# Designing a minibinder for an IS200-like transposase domain

How does one small protein cover a surface that is greasy in some places and polar in others? That is the problem posed by this site on a transposase IS200-like domain-containing protein from Bacteroidota, where exposed aromatic rings and a methionine share the surface with histidines and charged side chains.

Target sequence: MGDAFQIRDQEMPYFLTFQVVGWADVFSRIGYRDFILENLTFCRKEKGLYLFGYVIMTNHIHLVVQQKEGKLSDWVRDFKKFTSKKLLAMIMENPQESRKEWLKMIFSYHANSNKRSGEMQFWTHENHAIELFRPEMIESRMNYIHENPVRAGWVENAEEYLYSSARNYSGLKGLIEVDYW

Starting minibinder, 69 residues: MIPIKEYDRGDVKVKIFYLESDKKYLVFFEYGGKTFSFVLENLEGGRYRLIFDYDPETNDPSAKLIKLE

All structures and changes in binding here are computed, and none is measured.

At the start, the binder's strands lie against a target helix bearing W102, M105, I106 and Y109. Farther along, binder D60 reaches toward target H60, H62, Y144 and N148. Mutations always refer to the binder, and each mutant is built from and compared with the working design, the best one so far.

1. Q: If D22L/K24W were made, would predicted binding suffer? A: Yes, it would. Binder D22 sits in a loop against target W102, while K24, on the third strand, has no lasting contact. More hydrophobic bulk might seem to suit a tryptophan neighbor, but the mutant cannot be placed reliably on the target, and neither mutation can be singled out.

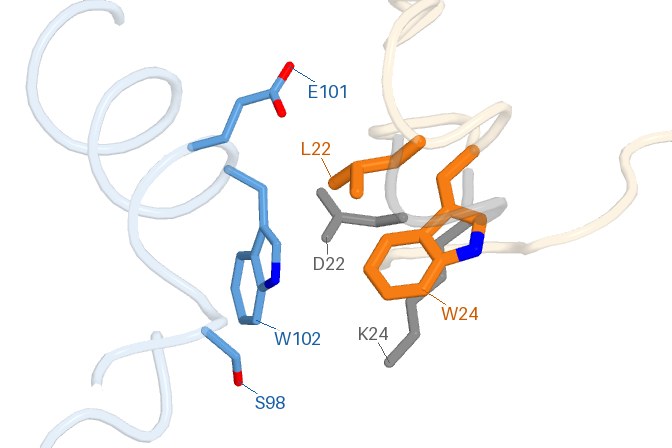
D22L/K24W near target S98, E101 and W102, with old side chains in gray, new ones in orange and target residues in blue. Dashes in these pictures mark polar contacts in a single prediction; the discussion ignores those that don't recur across predictions.

2. Q: What happens to binding if we go with K34I? A: The prediction is roughly unchanged. The lysine, on the fourth strand, makes no consistent contact, whereas isoleucine rests against target W23. A new hydrophobic contact is evidently not enough here, and K34 stays.

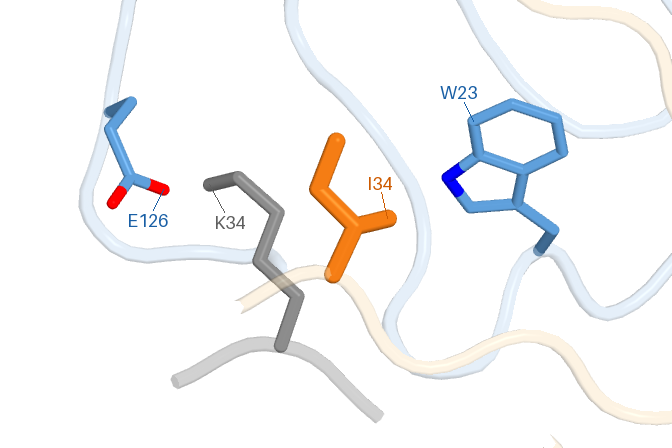
K34I with target W23 and E126.

3. Q: Is S21E/D22S/E69N predicted to strengthen or weaken binding? A: Strengthen it. Binder residue 22 trades its contact with target W102 for side-chain and backbone hydrogen bonds to target E101. The backbones of binder E20 and E21 also bond to E101, despite E21 bringing a like charge close by. Binder L19 gains contact with E101 and F17 with target Y109, while F28 and T35 lose some packing. Residue 69 has no steady contact in either form. Swapping aspartate for serine plausibly lets the loop settle around the glutamate, though no mutation is tested alone. All three enter the working design.

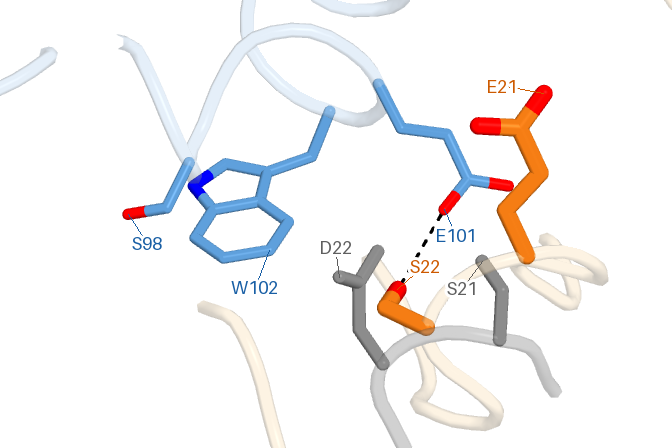
S21E and D22S with target S98, E101 and W102.

4. Q: Can P61G out-bind the working design? A: Yes, in the prediction it can. The proline, on the sixth strand, leans on target W23 and H60, while glycine only grazes W23. Less contact does not explain a gain, though a freer backbone might help neighboring binder D60 find its position. G61 is carried forward.

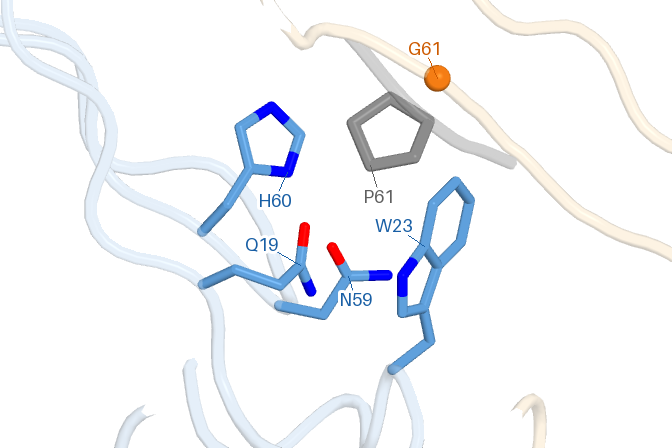
P61G with target Q19, W23, N59 and H60.

5. Q: After F17S/Y54R, does the binder attach better than before? A: No, it is predicted to attach far less well. Binder F17, on the second strand, covers target M105 and Y109, and Y54, on the fifth, just brushes target H128. With both rings gone, no dependable binding pose emerges. Losing the phenylalanine's hydrophobic cover is a likely cause, but the arginine may contribute.

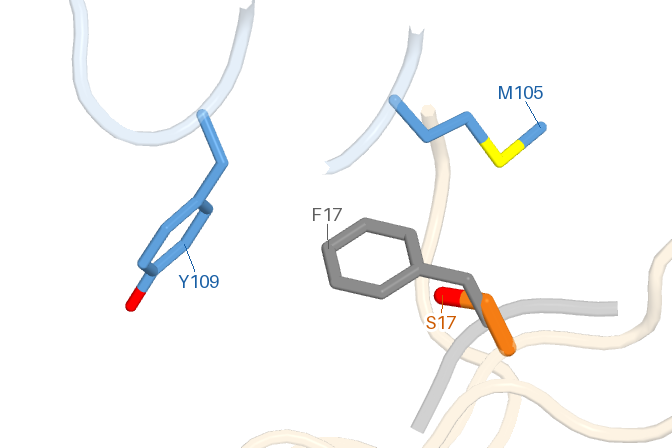
F17S with target M105 and Y109.

6. Q: Would predicted binding suffer with K34N/N59G? A: No, it would improve. Binder N34 lightly touches target W23, where lysine had no steady partner. On the sixth strand, binder N59 lay against target T17 and H128, and glycine merely skims these and target Q19. Such faint contacts leave the gain unexplained, and the credit cannot be divided. Both mutations join the working design.

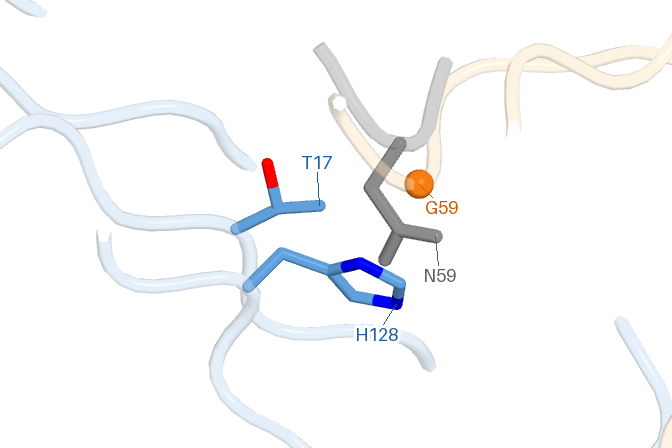
N59G with target T17 and H128.

7. Q: What does T58V do to binding? A: Very little, according to the prediction. Valine has nearly the shape of threonine, and it keeps this loop position's packing on target F15 and Y144 and its backbone hydrogen bond to target T17. The hydroxyl's bond to Y144 disappears. Meanwhile, binder D60 loses its salt bridge to target R151 but gains packing on target H60 and a hydrogen bond to target H62. Shape seems to matter more than the hydroxyl, and T58 stays.

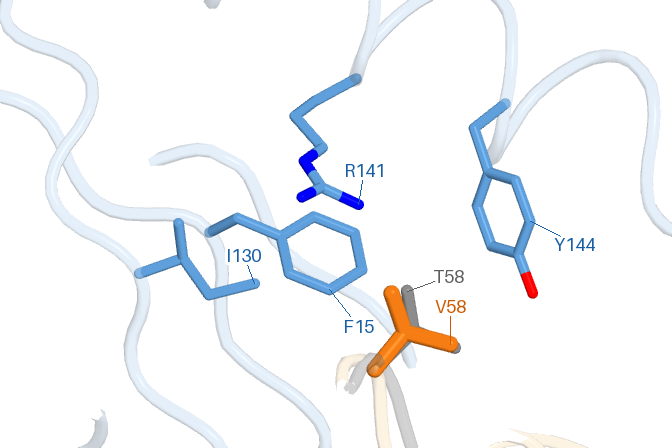
T58V with target F15, I130, R141 and Y144.

8. Q: Is D60Q predicted to strengthen or weaken binding? A: Weaken it. Binder D60 hydrogen bonds to target H60, Y144 and N148, rests against H62 and pairs with R151. The longer, neutral glutamine keeps only packing on Y144 and the bond to N148. A compact carboxylate appears to suit this cluster of hydrogen bond donors. Since T58V loses the salt bridge without an overall cost, the wider network probably matters more than that one pairing.

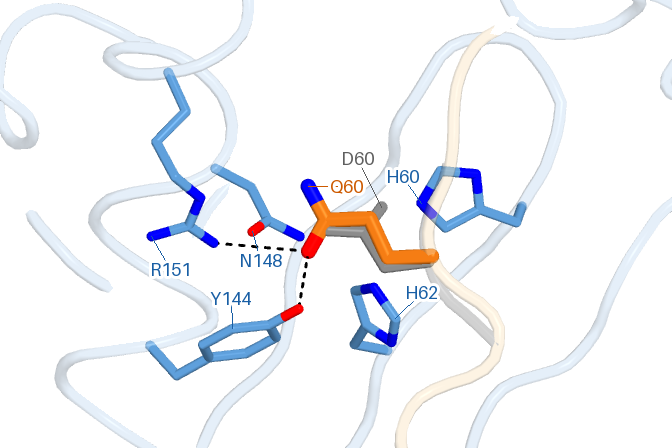
D60Q with target H60, H62, Y144, N148 and R151.

9. Q: Can L19I/S22P/K24S out-bind the working design? A: No, its predicted binding falls short. On the second strand, binder I19 still meets target W102 and M105 but loses leucine's contact with E101. P22, which has neither a hydroxyl nor a backbone NH, gives up serine's bonds to E101 and only grazes target S98. S24 loses lysine's faint touch on W102, and binder E20 no longer bonds to E101. The loop's loosened hold is a plausible cause, but the mutations' separate effects are unknown.

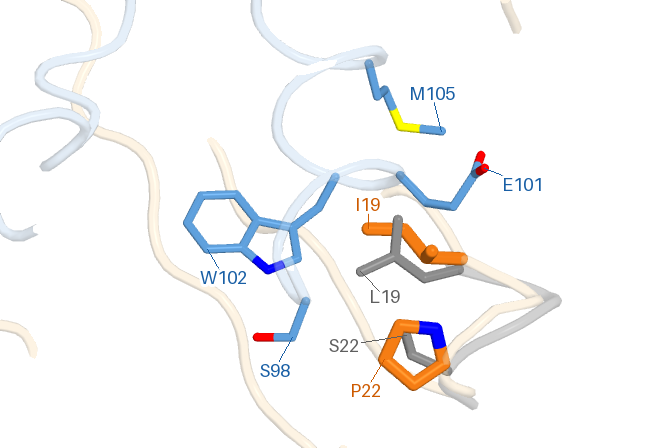
L19I and S22P with target S98, E101, W102 and M105.

10. Q: With K24Y, does the binder attach any better? A: No, it is expected to attach about as before. Tyrosine lies against target W102, which lysine scarcely reaches. Binder L19, L26 and V39 already meet that ring in the starting design, so more cover may have little to add. K24 stays.

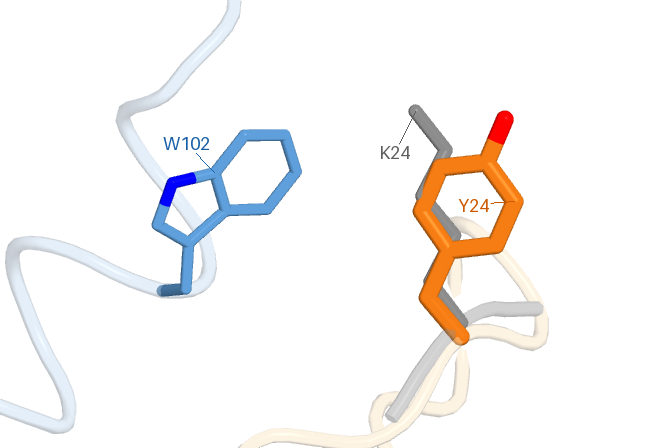
K24Y with target W102.

11. Q: If L19Q were made, would predicted binding suffer? A: Yes, badly. Leucine nestles among target E101, W102 and M105. Glutamine keeps touching E101 and M105, and even hydrogen bonds to E101's backbone, but it loses W102. Binder F28 picks up contact with target H110, while binder residues 20 to 22 lose their backbone bonds to E101. The leucine seems both to fill a hydrophobic spot and to position the following loop, which could also help explain the result with I19.

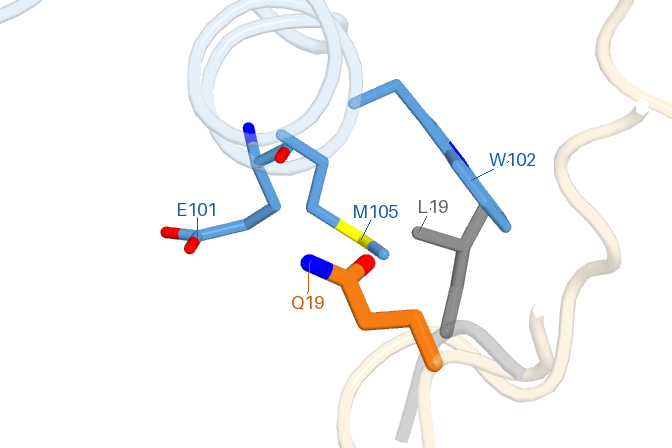
L19Q with target E101, W102 and M105.

12. Q: What happens to binding if we go with F28S? A: It is predicted to get much weaker. From the third strand, the phenylalanine covers target I106 and Y109, and the small, polar serine holds on to neither. Binder S37, on the adjacent strand, also loses its hydrogen bonds and packing with target G22. The ring probably helps seat the surrounding sheet as well as burying hydrophobic surface.

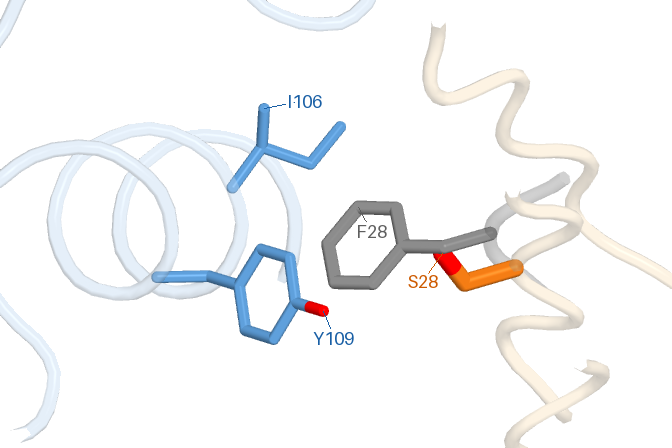
F28S with target I106 and Y109.

13. Q: Is F28M/Y54H/A63I predicted to strengthen or weaken binding? A: Weaken it greatly. Binder M28 still meets target I106 and Y109 and adds M105. Binder residues 54 and 63 touch target W23 both before and after, and binder D60 gains a hydrogen bond to target H62. These contacts do not account for the drop. Flexible methionine may be a poor substitute for a flat ring, or the changes beside W23 may fit badly.

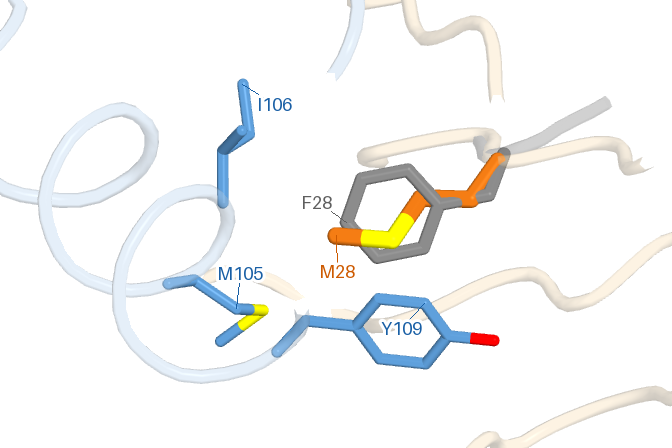
F28M with target M105, I106 and Y109.

14. Q: Can G46K out-bind the working design? A: Yes, it is predicted to. Neither glycine nor lysine at this loop position makes a steady contact with the target, so the interface offers no explanation. An effect on the binder's own loop shape or overall charge is possible. K46 enters the working design.

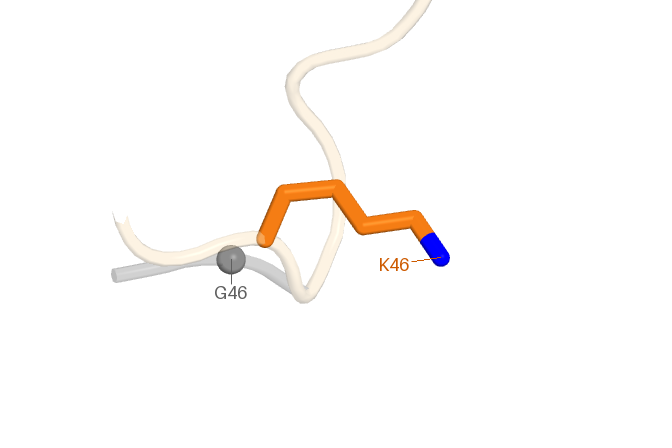
G46K, with no target residue close enough to be drawn.

15. Q: After S37P/D53S, does the binder attach better than before? A: No, predicted binding is far weaker. Binder S37, on the fourth strand, bonds to the backbone of target G22 through both its own backbone and its hydroxyl. Proline still touches target G22 and I106 but cannot donate either bond. On the fifth strand, S53 loses aspartate's slight contact with target W23. Binder N34 also slips off W23, and binder D60 off target H62. The broken bonds to G22 are the likeliest cause, although D53S may share the blame.

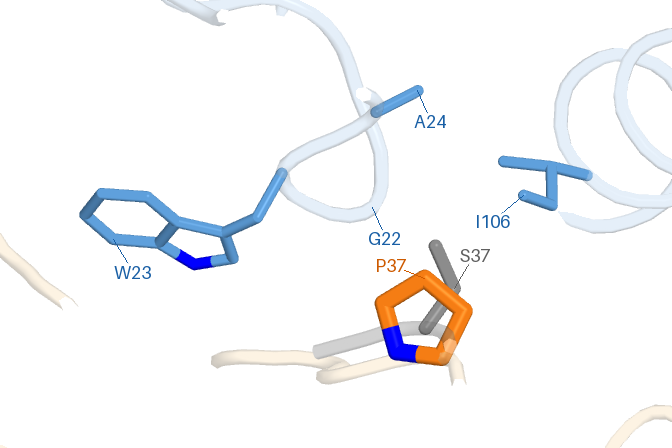
S37P with target G22, W23, A24 and I106.

The best design overall is the one from mutant 14, carrying S21E/D22S/K34N/G46K/N59G/P61G/E69N. It is predicted to bind far better than the starting design, and its interface is modelled with confidence.

Final sequence: MIPIKEYDRGDVKVKIFYLEESKKYLVFFEYGGNTFSFVLENLEGKRYRLIFDYDPETGDGSAKLIKLN

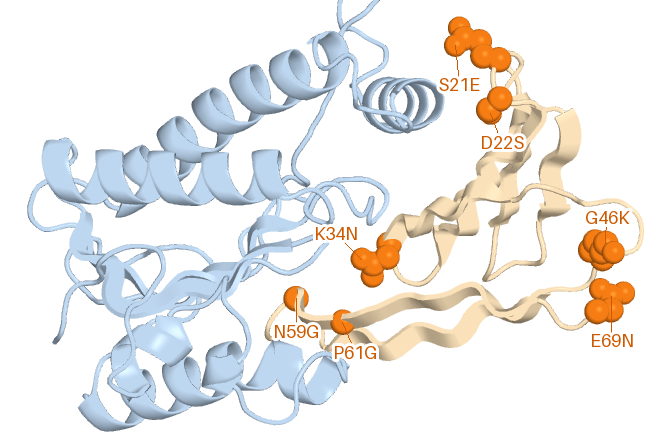
The whole final complex, with the target in pale blue, the binder in pale orange and side chains that differ from the start as orange spheres.

So what does this target want from a binder? The predictions favor hydrophobic cover for the target helix bearing W102, M105, I106 and Y109. That means leucine at binder position 19 and phenylalanine at 28, probably phenylalanine at 17 too, with L26 and V39 alongside.

Around that patch, they favor well-placed hydrogen bonds. Binder loop 20 to 22, with serine at 22, holds target E101, and binder S37 pairs with the backbone of target G22. Binder position 60 does better with aspartate than glutamine among target H60, Y144, N148 and R151. Nearby, position 58 accepts threonine or valine, and glycine is favored at 61 and, in combination with N34, at 59. Lysine at 46 helps for reasons the contacts do not reveal.

The predictions argue against polar replacements in the hydrophobic patch, and against proline at 22 or 37, although both prolines come with other mutations. Extra packing from I34 on target W23, or from Y24 on target W102, brings no predicted gain.